# Changes to a nanobody designed against RimM

The target is ribosome maturation factor RimM from *Clostridium* sp.

Target sequence: MKLIYLGKITSTHGIKGELKIHSNFEYKIQAFRVGNHLTINNVDYTIKSYRRHKDFDMVTLNDYKDINEVQFLLKQKVYIKEEELNLENDEVLDEDLLNYKVIINNDIGFIKEVFFASLTNKVLRINIDNKEILVPYQKEFITNIDKLNQMIYIKVIDGMIL

Starting nanobody, numbered sequentially along the chain: DVQLVESGGGLVQPGGSLRLSCAASGDIFGIIDMGWYRQAPGKQRELVATITSSGSTNYADSVKGRFTISRDNAKNTVYLQMNSLRPEDTAVYYCNALKKIGPNYAEQYWGQGTLVTVSS

Predicted starting complex, target first:
């Protein structure tokens, strides 16, 4: 069974059992949907509420309503079952994109790297015909994603090819 | 692939002791956590104890002070010392290993289980 690592419970917030999670996961809304299960030490806990607070993802689990009921969860790693993530057809984990073929104007390439040029600018570094191009990960340039065949279709404009 | 083989189960009287062993073999690089879980008849599988590769441990409240998990990294083996056994400890005990296989991916491996029966 595959699990997807979401982060770590760092502390509690308040006295009513809200937990702070430090997470770098890229699809937080999809992972932390109310009703999804977080897997902690191979035990599933139902998410009852979710909100963001500064750099933390805040959850309440099960019917816990008191800080004393959740102390045993502190410092524990948090996972979700892969099948529960339910990503949309155009949503792919960055590490999975590295397994995709890139189709650009009938040419075939591969993704060498996924990185952020700024806080909001995800960029694909693509190798094609022994050349390297940088393509912003935006719907303007990403015309189609075929998850079944692991293909990503990209429309480039002048100045992107190196 | 990782294979987990448990041993050390059996029949014991209340108040007795048993030591379970779980040996990991195969592609063991990347194993981060190992642990013991148990399933009594008609119940869901539950946590007993876990240990990280650095030796940090976690125990279910029902076994604290009676059970001790330990790990021999050279043998890739995890142990569960079970003392002061009670009839409610009767269950099939399963070994689990969690292997990191990518930045966001982990994979679980389970042993076949070993039966522990505590009865007078």
């Amino acid at each position: 069974m595959k699990l997807i690592y979401l982060g770590k419970i760092t502390s509690t917030h308040g006295i009513k059992g809200e937990l702070k999670i430090h997470s770098n996961f890229e699809y937080k809304i999809q992972a932390f949907r109310v009703g999804n299960h977080l897997t902690i030490n191979n035990v599933d806990y139902t998410i009852k509420s979710y909100r963001r607070h500064k750099d933390f993802d805040m959850v309440t689990l099960n019917d816990y309503k008191d800080i004393n009921e959740v102390q045993f969860l502190l410092k524990q790693k948090v996972y979700i079952k892969e099948e529960e993530l339910n990503l949309e057809n155009d949503e792919v984990l960055d590490e999975d994109l590295l397994n995709y073929k890139v189709i650009i104007n009938n040419d075939i390439g591969f993704i060498k790297e996924v990185f952020f040029a700024s806080l909001t600018n995800k960029v694909l570094r693509i190798n094609i015909d022994n050349k390297e191009i940088l393509v912003p990960y935006q719907k303007e340039f990403i015309t189609n994603i075929d998850k079944l065949n692991q293909m990503i279709y990209i429309k480039v404009i002048d100045g992107m090819i190196l | 692939d990782v294979q987990l083989v448990e041993s050390g189960g059996g029949l014991v009287q209340p108040g007795g002791s048993l030591r379970l062993s779980c040996a990991a073999s195969g592609d063991i690089f990347g194993i981060i956590d190992m642990g013991w879980y148990r399933q009594a008849p008609g119940k869901q599988r539950e946590l007993v104890a876990t240990i990280t590769s650095s030796g940090s441990t976690n125990y279910a409240d029902s076994v604290k002070g009676r059970f001790t998990i330990s790990r021999d990294n050279a043998k890739n083996t995890v142990y569960l010392q079970m003392n002061s056994l009670r009839p409610e400890d009767t269950a099939v005990y399963y070994c689990n290993a969690l292997k990191k296989i990518g930045p966001n991916y982990a994979e679980q491996y389970w042993g076949q289980g070993t039966l522990v029966t505590v009865s007078s």

All structures and binding effects described here are model predictions, not experimental findings.

## Round 1: Ile32Thr + Lys100Glu + Asn104Arg

On this prediction, Ile32Thr + Lys100Glu + Asn104Arg would make binding stronger, and the variant becomes the working design. In CDR3, Glu100 replaces a lysine without stable contacts and takes over from binder Asp33 the salt bridge to target Lys77. Arg104 retains the asparagine's backbone pairing with target Tyr5, while its longer, positive side chain reaches Asn24 and Glu26. Thr32, in CDR1, gives up only marginal contacts. Better charge matching plausibly explains the gain, although no change is isolated.

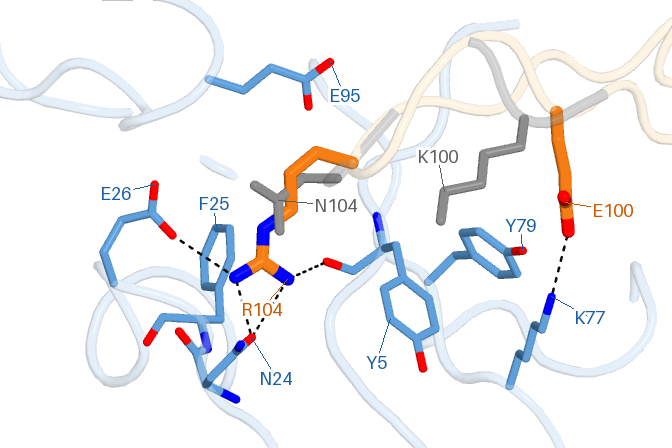
Asn104Arg and Lys100Glu near target Tyr5, Asn24, Glu26 and Lys77, with old side chains gray, new ones orange and target residues blue. These views use one predicted model apiece and draw its polar contacts as dashes; some don't hold up in repeat predictions, and the text doesn't count them.

## Round 2: Asn58Gly + Tyr105Phe + Glu107Arg

Probably, Asn58Gly + Tyr105Phe + Glu107Arg leaves the binder holding the target less tightly, so it is set aside. Phe105 still lies against target Lys2, Ile4, Leu93 and Glu95, but lacks the hydroxyl that hydrogen-bonds to Asp96. Arg107 loosens the glutamate's contact with target Lys2, perhaps through charge repulsion. Gly58, in CDR2, loses a faint contact with target Asn41.

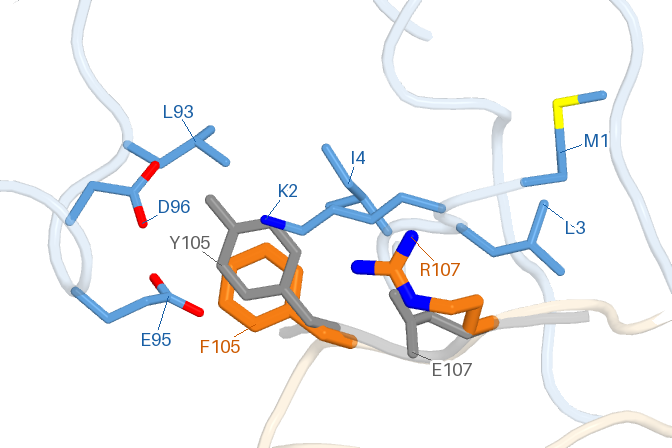
Tyr105Phe and Glu107Arg near target Lys2, Ile4, Leu93 and Asp96.

## Round 3: Leu98Tyr + Tyr105Phe + Glu107Asp

The Leu98Tyr + Tyr105Phe + Glu107Asp variant's predicted binding falls far below that of the working design, which stays. The model cannot place this variant reliably, so its contacts are unknown. The changes enlarge the CDR3 leucine resting on target Tyr79, remove the hydroxyl bonded to Asp96 and shorten the side chain beside Lys2. Any of these could contribute.

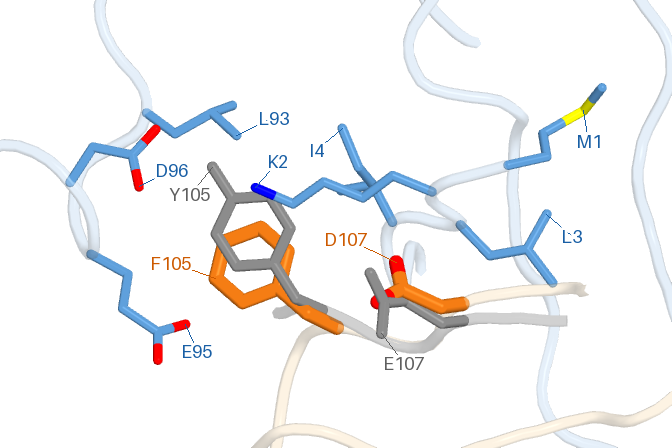
Tyr105Phe and Glu107Asp with target Lys2, Ile4, Glu95 and Asp96.

## Round 4: Ser54Gly + Arg104Glu + Tyr105Arg

By the model's reckoning, Ser54Gly + Arg104Glu + Tyr105Arg gives a weaker binder than the working design and is dropped. Glu104 keeps its backbone bonds but loses target Asn24, Phe25 and Glu26, and puts a negative charge beside Glu95. Arg105 forms salt bridges with target Glu82, Glu95 and Asp96, at the expense of the tyrosine's packing against Lys2 and Leu93. The losses apparently outweigh these gains. CDR2 position 54 has no lasting contact in either form.

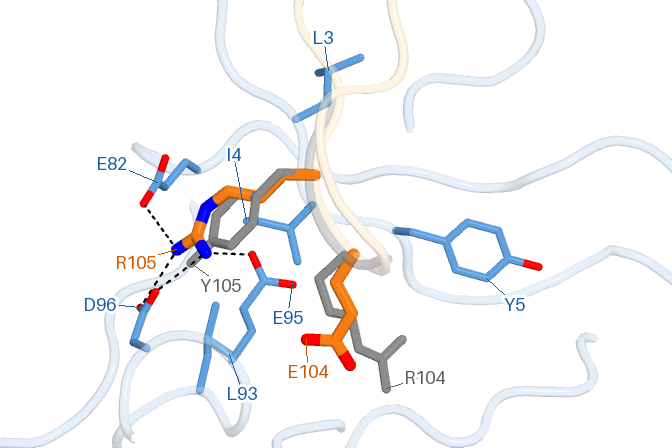
Arg104Glu and Tyr105Arg near target Tyr5, Glu82, Glu95 and Asp96.

## Round 5: Asn96His + Leu98Lys

The predicted binding verdict for Asn96His + Leu98Lys is essentially steady, and the working design is retained. At the base of CDR3, His96 leans against target Asn42 where the asparagine made a hydrogen bond. Lys98 supplies a hydrogen bond to Asn42 instead, leaving the leucine's contact with Tyr79 behind. Binder Glu100 loses its salt bridge to target Lys77, while Arg104 gains one to Glu95. These exchanges may roughly cancel.

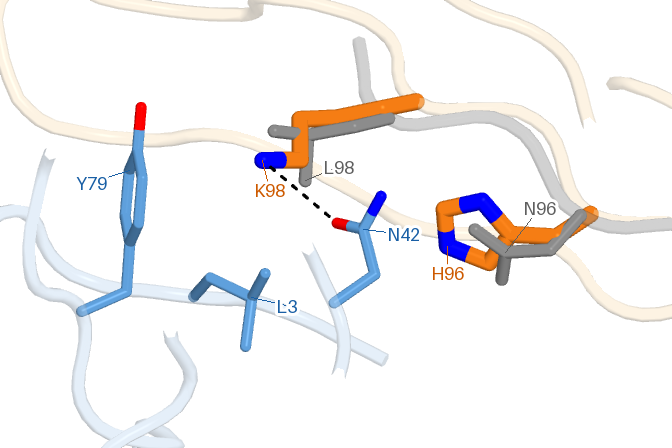
Leu98Lys and Asn96His near target Leu3, Asn42 and Tyr79.

## Round 6: Arg104Glu + Tyr105Arg

On this prediction, Arg104Glu + Tyr105Arg would weaken binding, and the pair is not kept. Again Arg105 engages target Glu82, Glu95 and Asp96, while Glu104 forfeits the salt bridge to Glu26 and sits near the like-charged Glu95. The pair therefore suffices for a setback without the Ser54Gly of round 4.

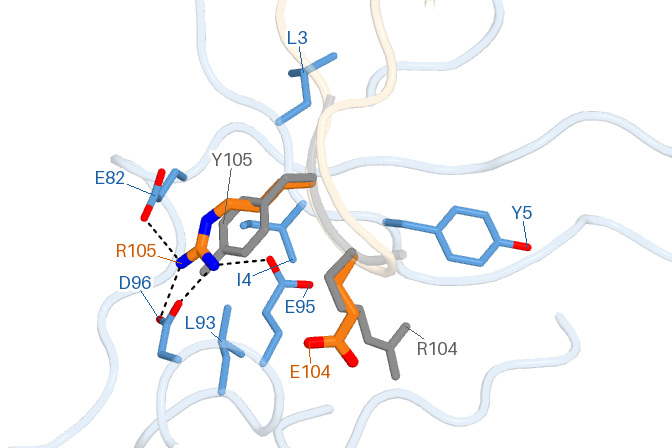
Arg104Glu and Tyr105Arg beside target Ile4, Glu82, Glu95 and Asp96.

## Round 7: Ser56Leu + Asn58Val + Gly102Thr

Ser56Leu + Asn58Val + Gly102Thr probably leaves the binder gripping the target more tightly, and this becomes the working design. In CDR2, Val58 packs against target Phe72, whereas the asparagine only grazed Asn41. Leu56 brushes target Asn41, Phe72 and Gln76, which the serine did not reach. Thr102, like the glycine before it, only skims target Glu95.

Contacts also shift elsewhere: binder Asp33 settles against target Asn41 and Asn42 and binder Thr50 against Val43, while binder Leu98 leaves Tyr79. Covering the Phe72 ring with nonpolar side chains is a reasonable explanation for the gain, though the changes are not separated.

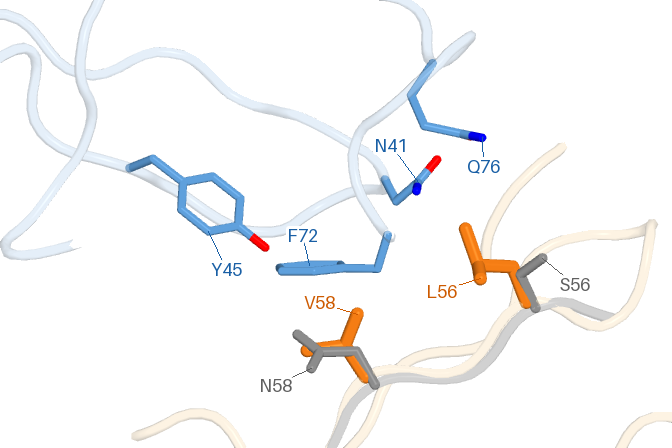
Asn58Val and Ser56Leu near target Asn41, Phe72 and Gln76, with the old binder superimposed on the new pose.

## Round 8: Arg104Glu + Tyr105Arg

The Arg104Glu + Tyr105Arg variant's modelled binding roughly parallels that of the new working design, which is kept. Glu104 again exchanges the salt bridge to target Glu26 for an unfavorable approach to Glu95, and Arg105 pairs with Glu82, Glu95 and Asp96. The earlier penalty is absent, possibly because Arg104 has fewer contacts to lose in this background. The same changes can thus fare differently after changes elsewhere.

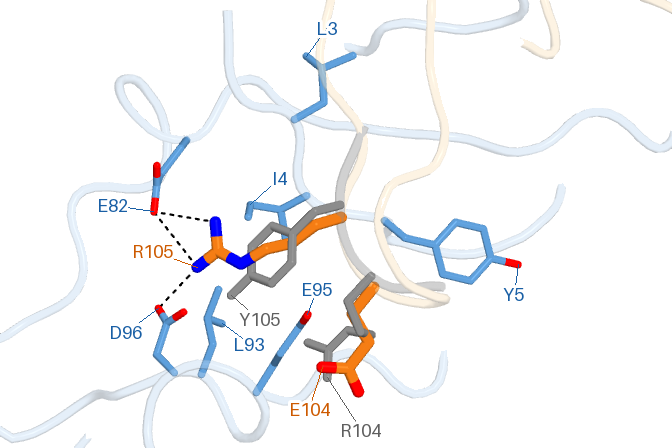
Tyr105Arg and Arg104Glu with target Tyr5, Glu82, Glu95 and Asp96.

## Round 9: Leu56Ile + Arg104Asn + Tyr105Arg

By the model's reckoning, Leu56Ile + Arg104Asn + Tyr105Arg binds about as well as the working design and does not replace it. Asn104 hydrogen-bonds to target Glu95 but gives up Glu26. Arg105 forms salt bridges with target Glu82 and Asp96, which may compensate. Ile56 stays at the edge of the interface, lightly touching target Asn41 and Gln76.

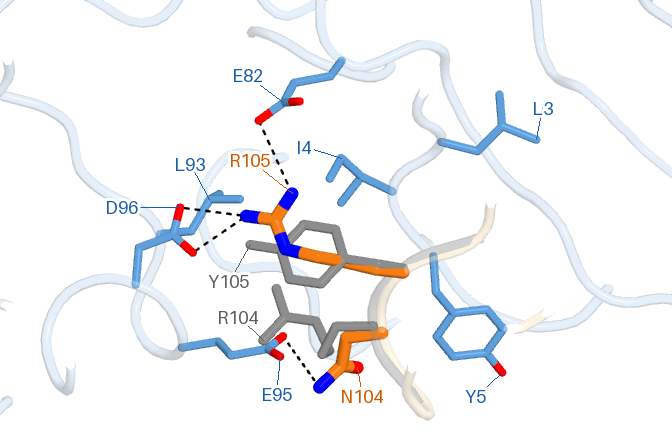
Tyr105Arg and Arg104Asn near target Tyr5, Glu82, Glu95 and Asp96.

## Round 10: Glu100Arg + Ala106Val

With Glu100Arg + Ala106Val, the computed binding verdict worsens, and neither change is kept. Arg100 loses the glutamate's salt bridge to target Lys77 and hydrogen bond to Tyr79, and places a positive charge beside the lysine. Val106 preserves backbone pairing with target Leu3 and contact with Tyr79, but no longer packs against Leu3. The charge reversal is the more obvious suspect, although valine may contribute.

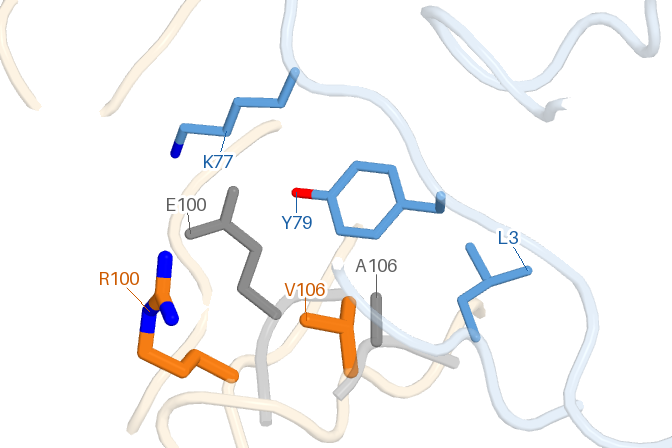
Ala106Val and Glu100Arg near target Leu3, Lys77 and Tyr79.

## Round 11: Ala106Met + Glu107Val

On this prediction, Ala106Met + Glu107Val would make binding much weaker, so the working design stands. Locally, little differs: Met106 keeps the alanine's contacts with target Leu3 and Tyr79, and Val107 loses only a slight contact with Lys2. Elsewhere, binder Glu100 detaches from target Lys77 and Tyr79, and binder Val58 from Phe72. The larger side chain at 106 may displace the binder enough to disturb both sites.

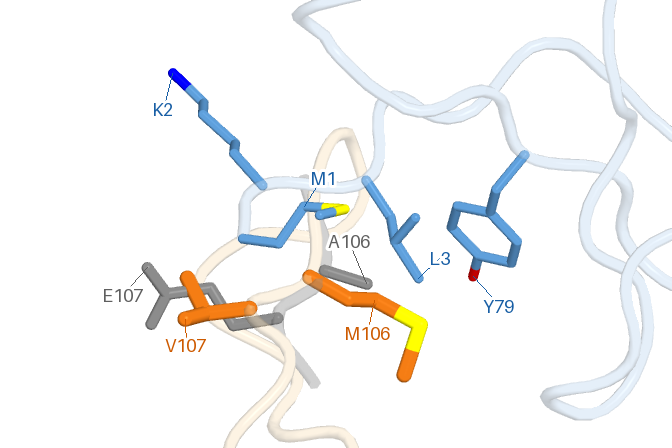
Ala106Met and Glu107Val near target Met1, Lys2, Leu3 and Tyr79.

## Round 12: Asp33Ser + Thr50His + Arg104Gln

Probably, Asp33Ser + Thr50His + Arg104Gln leaves the binder less tightly attached, and it is discarded. Neutral Gln104 keeps its contacts with target Tyr5 and Glu95 but cannot form the salt bridge to Glu26. In CDR1, the smaller Ser33 largely withdraws from target Asn41 and Asn42. In CDR2, His50 contacts target Asn42 where threonine contacted Val43. The cost could be shared among these changes.

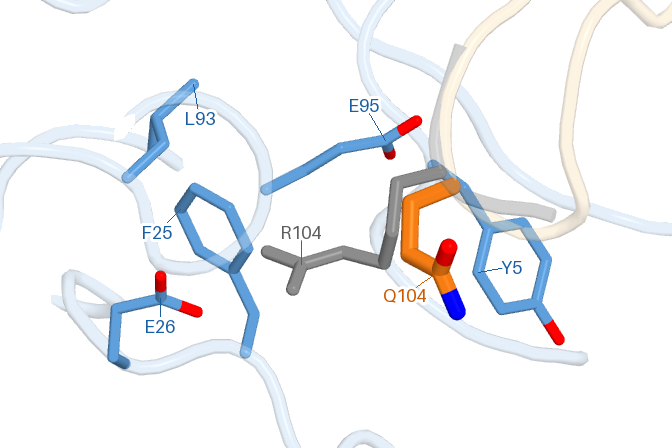
Arg104Gln near target Tyr5, Phe25, Glu26 and Glu95.

## Round 13: Asp33Glu + Val58Tyr

The Asp33Glu + Val58Tyr variant is predicted to underperform the working design in binding and is not adopted. Glu33 stays against target Asn41 and hydrogen-bonds to the Asn42 backbone, while Tyr58 covers Val43 as well as Phe72. However, binder Thr50, Thr52 and Leu98 lose their respective contacts with target Val43, Asn41 and Asn42. The larger residues may crowd out their neighbors, but the contacts do not clearly explain the result.

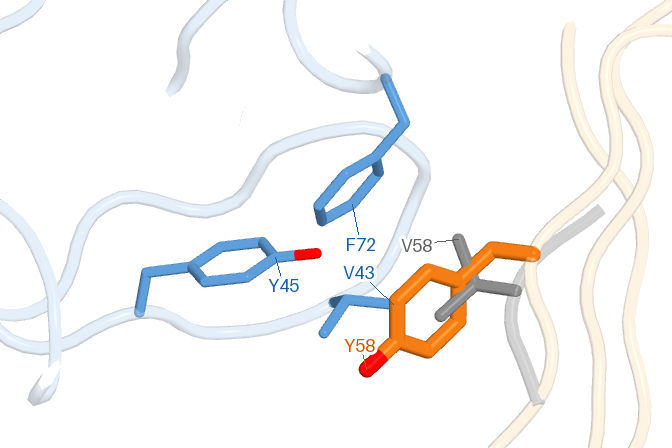
Val58Tyr near target Val43, Tyr45 and Phe72.

## Round 14: Asp33Leu + Tyr105Phe + Ala106Leu

By the model's reckoning, Asp33Leu + Tyr105Phe + Ala106Leu gives a far weaker binder, and the working design continues. No dependable binding arrangement emerges. The changes put a nonpolar residue by target Asn41 and Asn42, remove the hydroxyl bonded to Asp96, and add bulk where alanine fits against Leu3 and Tyr79. Crowding at binder position 106 would be consistent with round 11, but remains an inference.

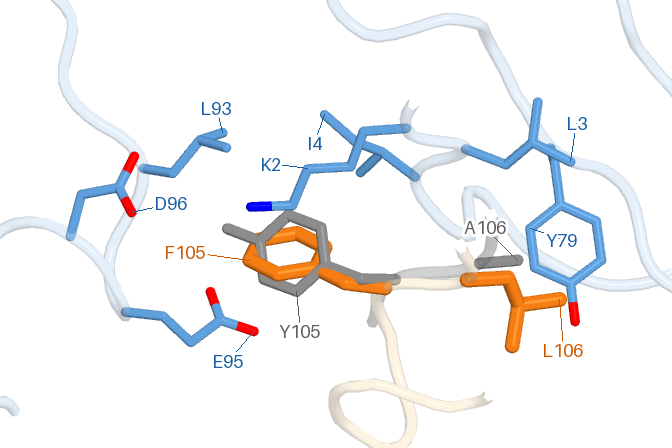
Tyr105Phe and Ala106Leu with target Leu3, Ile4, Tyr79 and Asp96.

## Round 15: Leu56Ser + Thr102Gly + Arg104Asn

The predicted binding verdict is worse for Leu56Ser + Thr102Gly + Arg104Asn, and these returns to starting residues are dropped. Ser56 and Gly102 give up their light contacts with the target. Asn104 hydrogen-bonds to target Glu95 but loses Glu26. Unlike in round 9, no arginine at binder position 105 is present to make up for that loss, which may partly explain the difference.

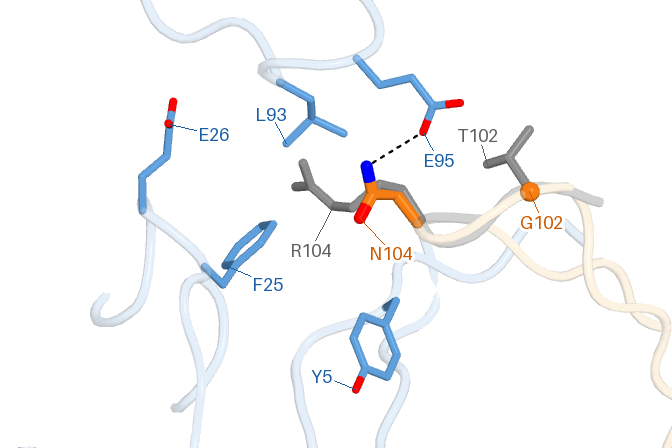
Arg104Asn and Thr102Gly near target Tyr5, Glu26 and Glu95.

## Round 16: Asp33Phe + Tyr105Phe

On this prediction, Asp33Phe + Tyr105Phe would reduce binding strength, so the working design is unchanged. Phe105 remains against target Lys2 and Ile4 but loses Leu93 and the hydrogen bond to Asp96. Phe33 contacts target Asn41 and Asn42 as the aspartate did, yet binder Thr50, Thr52 and Val58 lose their packing. Both the missing hydroxyl and a disturbed CDR2 could be responsible.

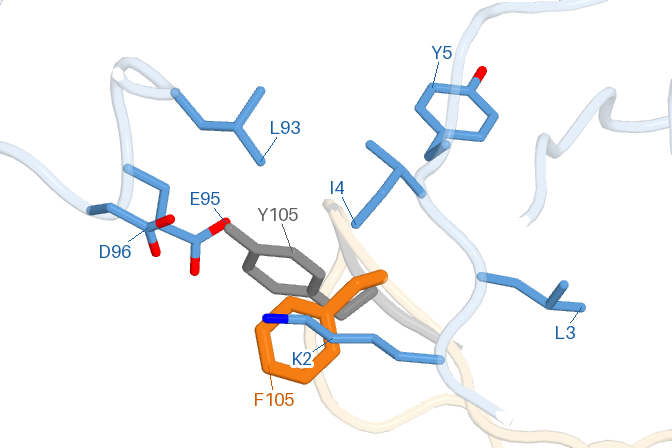
Tyr105Phe near target Lys2, Ile4, Leu93 and Asp96.

## Round 17: Val58Ile + Tyr105Arg

Val58Ile + Tyr105Arg probably leaves the binder more tightly bound, and it becomes the working design. Ile58 keeps target Phe72 and extends to Asn41. Arg105 stays against target Ile4 and trades the tyrosine's other packing for salt bridges to Glu82, Glu95 and Asp96. Binder Leu98 regains target Tyr79 and binder Thr102 hydrogen-bonds to Glu95, although binder Asp33 and Thr50 lose packing.

Unlike the earlier Arg105 variants, this one retains Arg104. Adjacent arginines plausibly suit this acidic surface, but their contribution cannot be separated from that of Ile58.

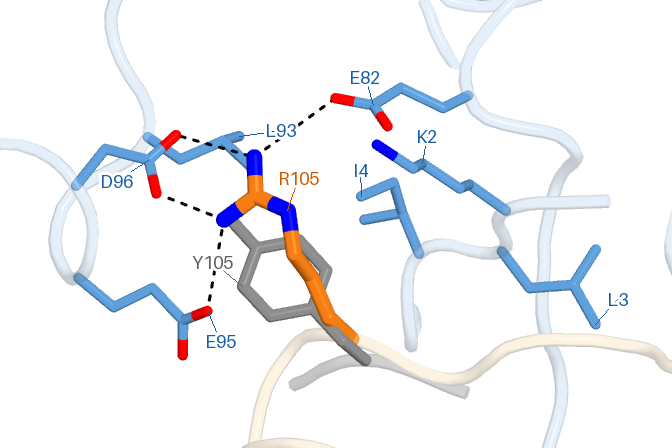
Tyr105Arg near target Ile4, Glu82, Glu95 and Asp96.

## Final design

The round 17 variant is the best overall, carrying Ile32Thr + Ser56Leu + Asn58Ile + Lys100Glu + Gly102Thr + Asn104Arg + Tyr105Arg. Its predicted binding is far better than that of the starting nanobody, and its interface is modelled with moderate confidence.

Final sequence: DVQLVESGGGLVQPGGSLRLSCAASGDIFGITDMGWYRQAPGKQRELVATITSSGLTIYADSVKGRFTISRDNAKNTVYLQMNSLRPEDTAVYYCNALKEITPRRAEQYWGQGTLVTVSS

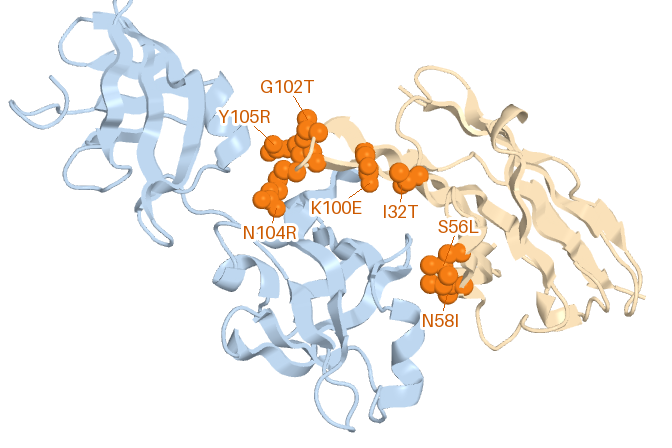
The final complex, with the target pale blue, the binder pale orange and side chains that differ from the start shown as orange spheres.

## What the predictions favor for this target

CDR3 carries most of the interface. The backbones of binder residues 104, 106 and 108 pair with target Tyr5, Leu3 and Met1, respectively. Along this stretch the predictions favor matched charges: arginine at 104 for target Glu26, arginine at 105 for Glu82, Glu95 and Asp96, and glutamate at nearby 100 for Lys77 and Tyr79. They also favor a small alanine at 106, next to leucine at 98, against target Tyr79.

In CDR2, medium-sized aliphatic residues at 56 and 58 suit target Gln76 and Phe72. Binder Tyr37, Thr50, Asn96 and Gln108 provide hydrogen bonds around target Asn41 and Asn42.

The predictions argue against a positive charge at binder position 100, a negative one at 104, and added bulk at 106. Variants with phenylalanine at 105, tyrosine at 58, or a replacement for Asp33 or Glu107 also fare worse. Because every change was made alongside others, these preferences are inferred from combinations.